Interviewer: What surface does this minibinder cover on its target, the diadenosine tetraphosphate (Ap4A) hydrolase from Actinomycetota?

The target sequence is: MDDVTGCLACDLTAGRAAVPGGRVHQTPHWVVEHCVGPLGVGTLIVKPLRHVVQVAELTEGESAELGPLLRRTGSAVTALTSPEQVYVCLWSHAGGRPGHIHFVVQPVRREDMNGHEQFGPALQLAMFQAGRTPDPQAVTAFVGRVRDHLAAQPS

The starting design, 73 residues long, is: GRRRREMIAYLRRQKRLSLSMRRSLRRRLARLQASPEPGSPEARFEIEMIYDFLDFLPATLASIDAQLAALGA

In silico complex, binder last:
């Protein structure tokens, strides 16, 4: 019902557009997948299944799942990439208009900051500009490791 | 003093980087929209993110200019 064809997040969730490595994890209200954009192997997306364009519109049930899910997702990224930080950034526009909200869970290593001479949101933009589509085989392997990590630490 | 001069230098560097990024993002957007696969999920992600960044840049540049003006630069 709240699925919107032409919304990238909905298209990826529904299988109308391909996501490398497939779905990483799903809760009753959220899906986790590898980022399709040029933010490096290891960046995950956490998004509601429902087409929600405002954080304030999240249901109580959706909201209750988010904190624990972000913690689990961040833990997996930390364990598998040994980063200096894991950035968790909410993106809520699509082409300059309100869009399907999603949290970008991105590992950041000291070498990324040094290489781009940036940190925080500026680093994310610099990595986006310099990056290329992640290798699908590397993404598939990483996703497998995330699944194994989450299975070993359920709930 | 020294702190003021360091802040001015920092702000000028951030302005240069922001303007360079805007130029680069505009060029990349044009290439993505002209590409034979503009509907791929990778291109759609990049186009959406570029619009988001371009939408924020005017406020960033205005903030930098206001801070420079307040420092007498």
């Amino acid at each position: 019902m709240d699925d919107v064809t032409g919304c990238l997040a909905c298209d990826l969730t529904a299988g109308r557009a391909a996501v490398p490595g497939g779905r990483v994890h799903q809760t009753p209200h959220w899906v986790v997948e590898h980022c399709v954009g040029p933010l490096g192997v290891g960046t995950l997306i956490v998004k509601p299944l429902r087409h929600v364009v405002q954080v304030a519109e999240l249901t109580e049930g959706e909201s209750a799942e988010l904190g624990p899910l972000l913690r689990r997702t961040g833990s997996a990224v930390t364990a598998l990439t040994s980063p200096e930080q894991v950035y968790v950034c909410l993106w809520s526009h699509a082409g300059g208009r309100p869009g399907h909200i999603h949290f970008v869970v991105q590992p950041v290593r000291r070498e990324d900051m040094n290489g781009h001479e940036q940190f925080g949101p500026a680093l994310q933009l610099a990595m986006f500009q310099a990056g290329r589509t992640p290798d699908p085989q590397a993404v598939t392997a990483f996703v497998g490791r995330v699944r194994d990590h989450l299975a070993a630490q359920p709930s | 003093g020294r702190r003021r001069r360091e802040m001015i230098a920092y702000l000028r560097r951030q302005k240069r980087l922001s303007l360079s990024m805007r130029r680069s993002l505009r060029r990349r957007l044009a290439r993505l929209q002209a590409s034979p696969e503009p509907g791929s999920p990778e291109a759609r992600f990049e186009i959406e993110m570029i619009y988001d960044f371009l939408d924020f840049l005017p406020a960033t540049l205005a903030s930098i200019d206001a801070q420079l003006a307040a420092l007498g630069a």

Designer: Two binder helices lie across the target helix bearing L125, F128 and Q129, and over neighbouring loops that include V36 to L39 and W91 to G95. Much of this surface is hydrophobic. All the structures and effects discussed here come from computation, with none measured experimentally.

Interviewer: The first trial is R28F, in the binder's first helix. The arginine only grazes target P38, F128, Q129 and G131. What happens?

Designer: It is predicted to be strongly deleterious, so R28 stays. The variant has no reliable placement on the target, and the arginine's faint contacts don't explain so large an effect.

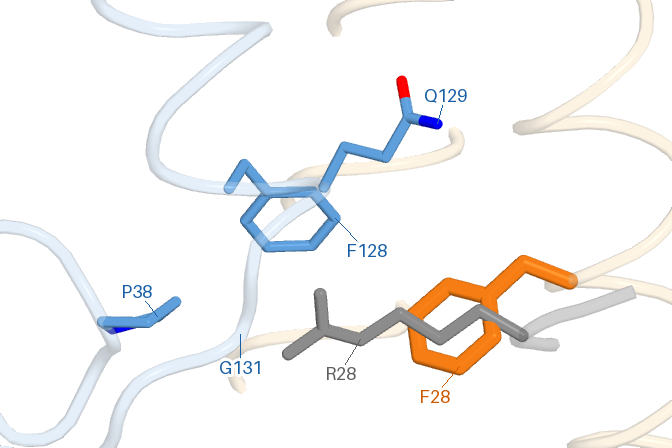
R28F is shown with target P38, F128, Q129 and G131, with the old side chain gray, the new one orange and target residues blue. In every panel, a dashed line is a polar contact in that particular model; the text counts only contacts that most of the models share.

Interviewer: In the binder's second helix, F45 rests against target C35 to L39 and F128. How does F45A fare?

Designer: It gives a predicted gain and becomes the best design so far. The alanine touches just target V36. The ring may have been crowding that loop, so more contacts need not mean a better fit.

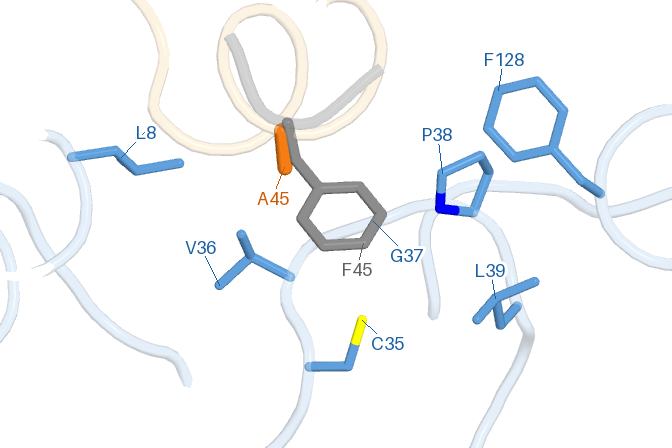
F45A is shown with target L8, C35 to L39 and F128.

Interviewer: With that carried forward, what about F53L? The phenylalanine meets target W91, Q124, L125 and F128.

Designer: The predicted loss is large, and F53 is retained. No dependable bound arrangement emerges. Leucine is also hydrophobic, but it may lack the broad, flat face needed to span this patch.

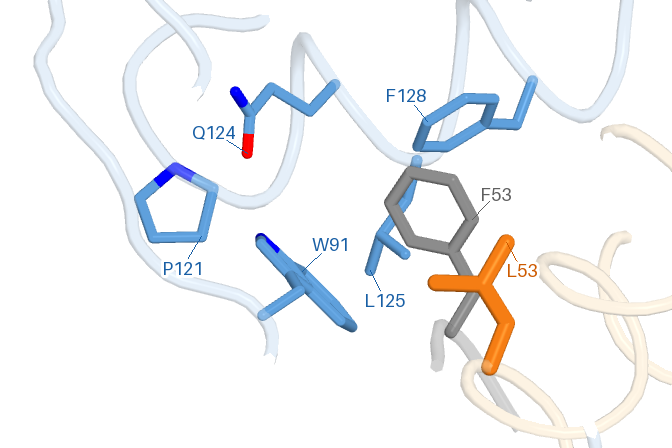
F53L appears among target W91, P121, Q124, L125 and F128.

Interviewer: Binder Q14, in the first helix, hydrogen bonds to target Q118. What does Q14F do?

Designer: That mutation is predicted to be deleterious and is dropped. The ring lies against target A122, and binder D55 gains a hydrogen bond to target H93. Apparently these don't compensate for replacing the polar glutamine.

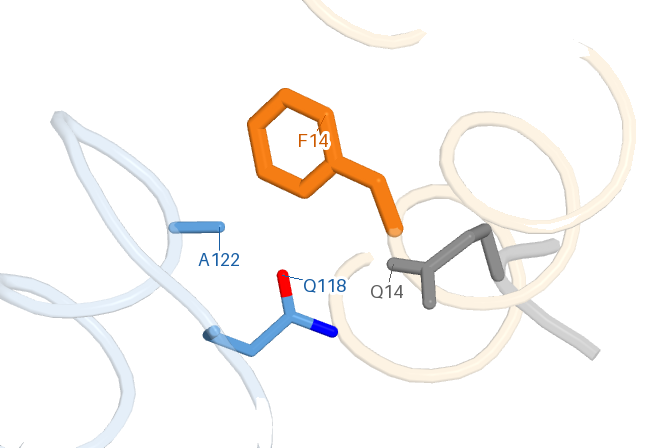
Q14F is shown beside target Q118 and A122.

Interviewer: On the same helix, M21 touches target L125, A126 and Q129, with a backbone hydrogen bond to Q129. And M21D?

Designer: It is predicted to be beneficial, and joins F45A in the best design so far. Aspartate keeps only the contact with target L125. It might suit the arginine-rich binder helix around it, but the contacts don't account for the gain.

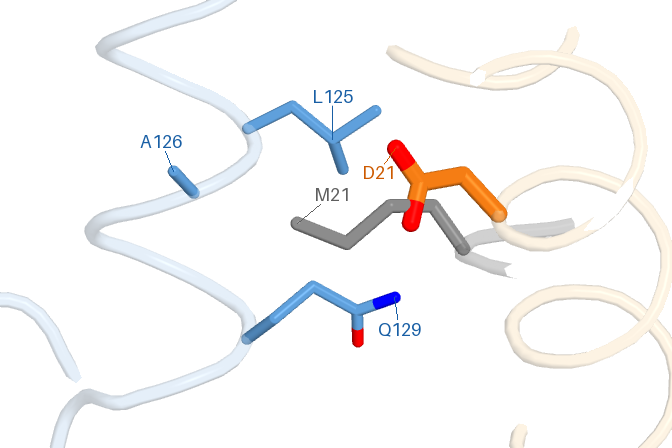
M21D is shown with target L125, A126 and Q129.

Interviewer: In this design, binder F53 sits against target Q124, L125 and F128. How does F53L do here?

Designer: Again there is a large predicted loss, so F53 stays. Leucine reaches target L125 and F128 but misses Q124, and binder D55 loses touch with target H93. The smaller side chain probably leaves the patch underfilled.

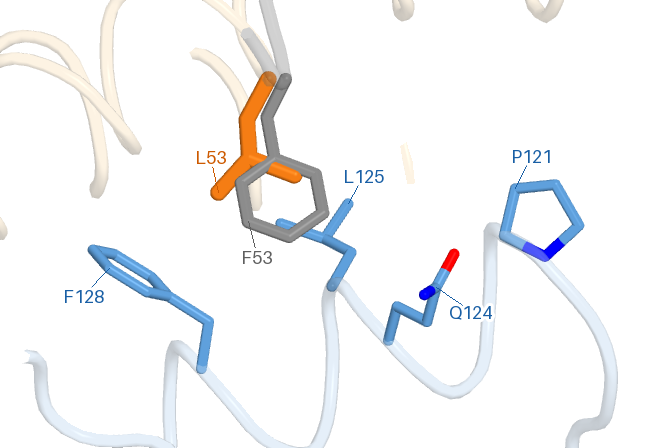
F53L appears beside target P121, Q124, L125 and F128.

Interviewer: What of R3A, near the binder's N terminus, where the arginine has no lasting contact with the target?

Designer: The prediction is neutral, and the mutation isn't adopted. Alanine makes no stable contact either, presumably because the position is too far from the interface.

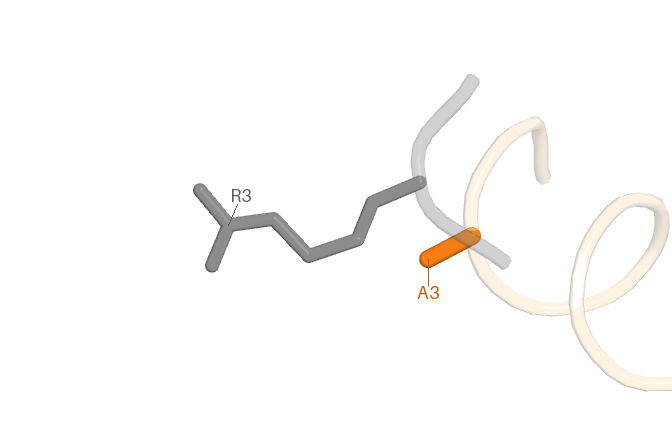
R3A is shown with no target residue near enough to draw.

Interviewer: Binder D21 leans on target L125. What follows from D21V?

Designer: A predicted loss, so aspartate remains. Valine still touches L125. Binder E48 shifts from target L8 to A94 and a hydrogen bond with the G95 backbone, while binder Q14 loses its bond to target Q118. Valine branches close to the backbone, which may suit this helix poorly.

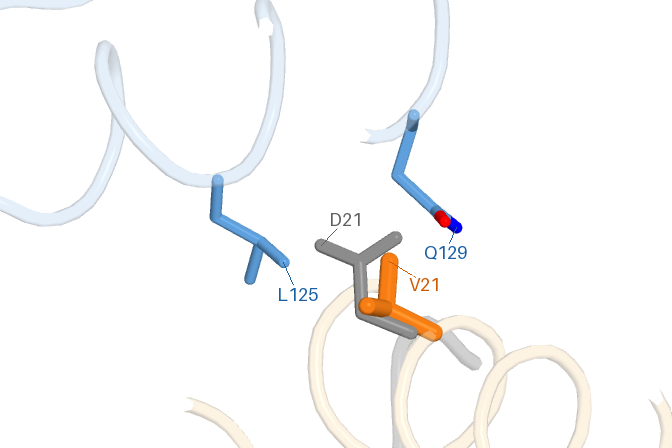
D21V is shown with target L125 and Q129.

Interviewer: Binder A45 touches target V36. How does A45E compare?

Designer: It is predicted to be strongly deleterious, and alanine is kept. The variant can't be placed with confidence. Since alanine also outperforms phenylalanine, space by this loop is probably tight, and burying a charge could add to the cost.

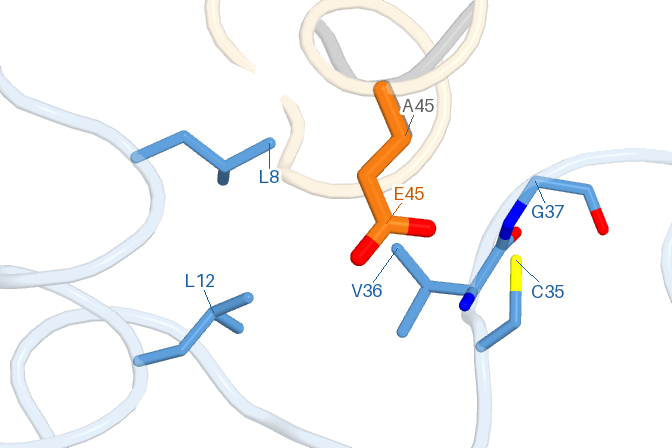
A45E is laid onto the earlier design's pose, with target L8, L12, C35, V36 and G37.

Interviewer: Nearby, binder E42 contacts target T133. E42D keeps the charge on a shorter side chain. What is the result?

Designer: A large predicted loss, leaving E42 in place. There is no trustworthy bound structure to inspect. Aspartate favors helices less than glutamate and holds its charge nearer the backbone, either of which might disturb this stretch.

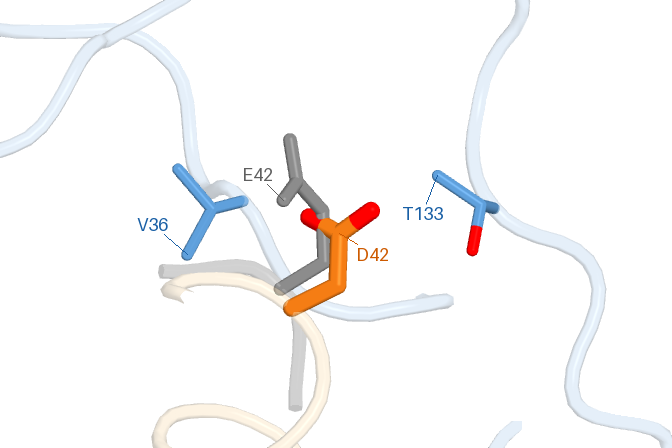
E42D appears with target V36 and T133.

Interviewer: Back at binder D21, with its contact to target L125, what does D21W do?

Designer: It is predicted to be neutral, so D21 stays. Tryptophan spreads over target Q118, A122, L125 and A126 to no net advantage. With aspartate and tryptophan level, and methionine and valine behind, neither size nor hydrophobicity alone explains this position.

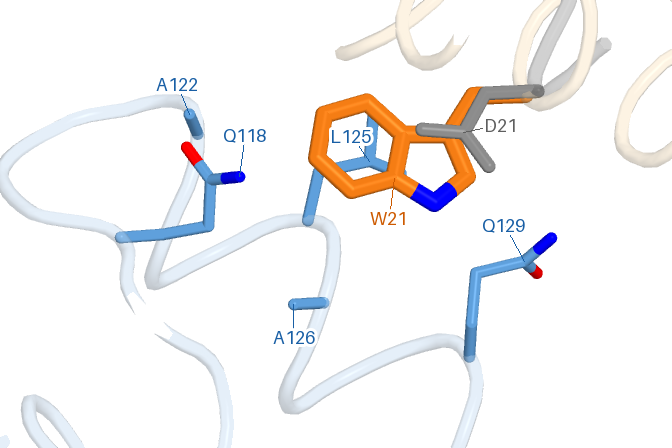
D21W is shown with target Q118, A122, L125, A126 and Q129.

Interviewer: M49, in the binder's second helix, lies against target L39 and F128. How about M49R?

Designer: That brings a large predicted loss, and methionine is retained. Arginine still touches target F128 and hydrogen bonds to the W91 backbone, but gives up L39. The bond probably can't repay the cost of moving a charge from water into hydrophobic surroundings.

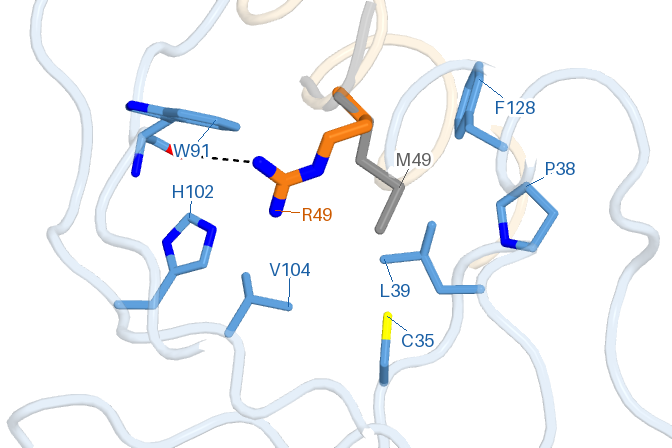
M49R appears among target residues including P38, L39, W91 and F128.

Interviewer: Further along that helix, P58 has no persistent target contact. What happens with P58K?

Designer: It is predicted to be beneficial, making F45A/M21D/P58K the best design so far. Lysine has no steady partner on the target either. Binder F56 now meets target A122, while binder Q14 and R28 lose hydrogen bonds to target Q118 and Q129, and binder D55 leaves target H93. Proline disrupts helical hydrogen bonding, so replacing it may let the helix settle differently.

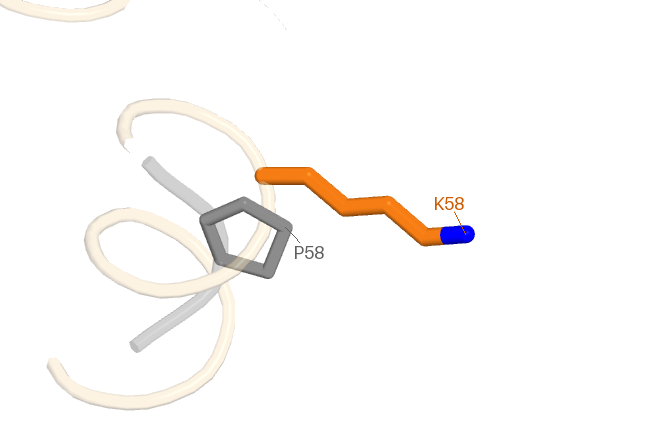
P58K is shown with no target residue within drawing distance.

Interviewer: Binder F53 now contacts target W91, Q124, L125 and F128. What does F53L give in this setting?

Designer: A predicted loss, milder than before, and F53 is kept. Leucine holds target L125 and F128 but not W91 or Q124, and binder F56 parts from target A122. The ring's reach still seems to matter.

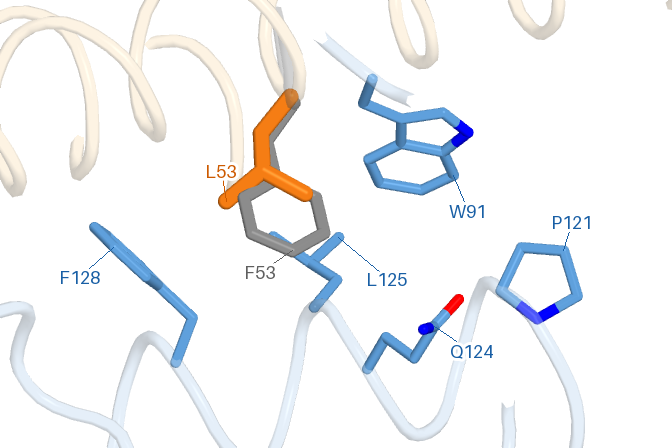
F53L is shown amid target W91, P121, Q124, L125 and F128.

Interviewer: And L19E, in the binder's first helix, where leucine doesn't consistently touch the target?

Designer: Essentially no change is predicted, and it isn't carried forward. Glutamate also finds no regular contact, suggesting that the position points away from the target.

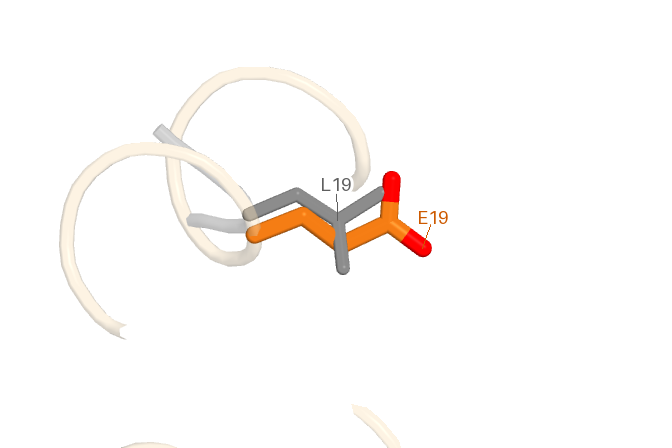
L19E is shown with no target residue close enough to include.

Interviewer: Binder E42 still rests on target T133. How does E42A turn out?

Designer: It is predicted to be neutral, so the design stays as it is. Alanine just brushes target V36 and T133, while binder P41 and F56 lose target A17 and A122, respectively. The charge therefore looks dispensable, and the E42D loss probably reflects something particular to aspartate.

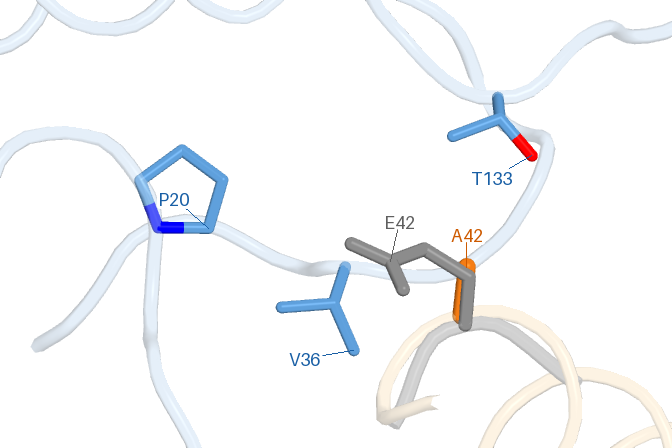
E42A appears with target P20, V36 and T133.

Interviewer: L25, in the binder's first helix, nestles against target L125, F128 and Q129. What about L25H?

Designer: The mutation is predicted to be strongly deleterious, and leucine stays. Histidine touches the same residues, though binder F56 loses target A122. A polar ring is probably a poor match for the target's leucine and phenylalanine, even when it reaches them.

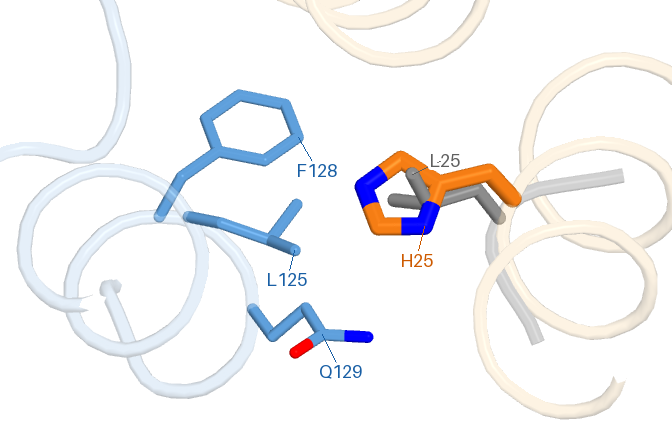
L25H is shown against target L125, F128 and Q129.

Interviewer: On that same helix, L17 lacks a stable target contact. What does L17K do?

Designer: The predicted effect is neutral, and it isn't kept. Lysine only skims target Q118, probably too lightly to matter.

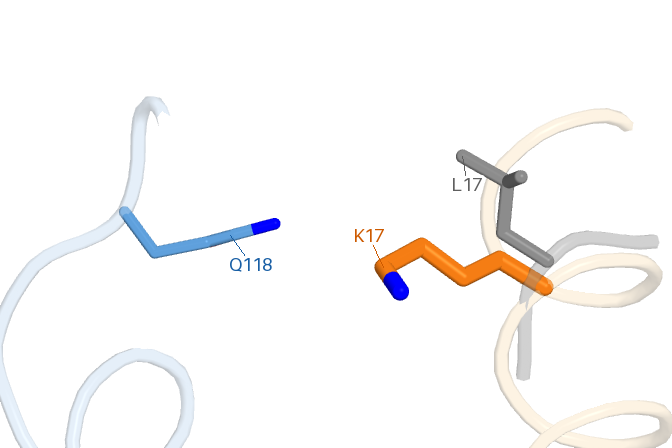
L17K appears near target Q118.

Interviewer: What about F53V, replacing the ring that meets target W91, Q124, L125 and F128?

Designer: The predicted loss is large, so F53 remains. Valine reaches only target L125. Binder L25 and L57 both lose that residue, and binder F56 loses target A122, although binder R28 regains its hydrogen bond to target Q129. Together with the leucine trials, this suggests that the ring both fills the patch and helps seat its neighbours.

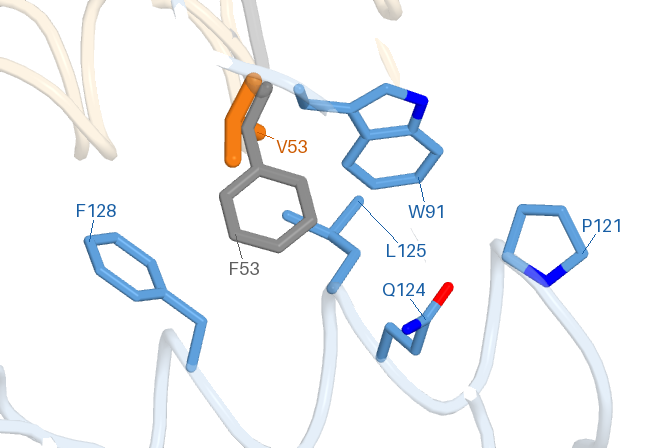
F53V is shown with target W91, P121, Q124, L125 and F128.

Interviewer: Which design is best overall?

Designer: F45A/M21D/P58K, a large predicted gain over the start, with a confidently modelled interface.

Its sequence is: GRRRREMIAYLRRQKRLSLSDRRSLRRRLARLQASPEPGSPEARAEIEMIYDFLDFLKATLASIDAQLAALGA

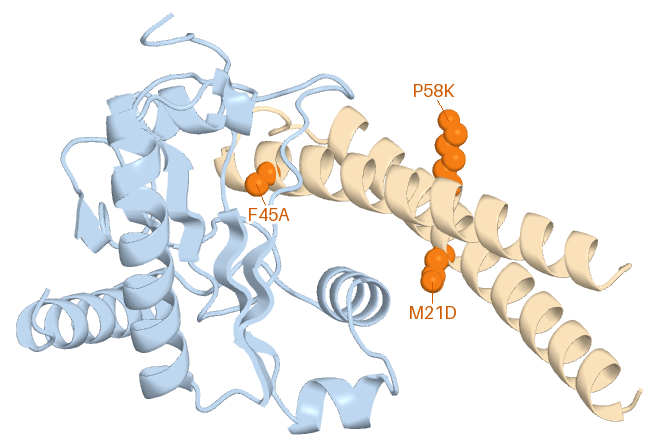
The whole final complex shows the target in pale blue and the binder in pale orange, with the F45A/M21D/P58K side chains as orange spheres.

Interviewer: So what does this target want from a binder?

Designer: The predictions favor a hydrophobic core over target L125 and F128. On the binder, that means leucine at 25, methionine at 49 reaching toward target L39, and phenylalanine at 53 extending to target W91 and Q124. Binder I50, F56 and L57 add to the modelled packing, though no trial mutates them.

Around that core, the predictions favor keeping binder R28, which hydrogen bonds to the target F128 backbone in the final model. Binder R44 forms a salt bridge with target D11, and binder E48 and D52 hydrogen bond to the target's G95 backbone and H93, but their importance is untested. Small alanine is preferred at binder position 45, facing target V36, and lysine over proline at 58. Aspartate or tryptophan serves at 21 and glutamate or alanine at 42, while 3, 17 and 19 tolerate the mutations tried.

The predictions argue against polar or charged replacements at binder positions 25 and 49, smaller aliphatic side chains at 53, and bulk or negative charge at 45. They also disfavor phenylalanine at 14 or 28, valine or methionine at 21, and aspartate at 42.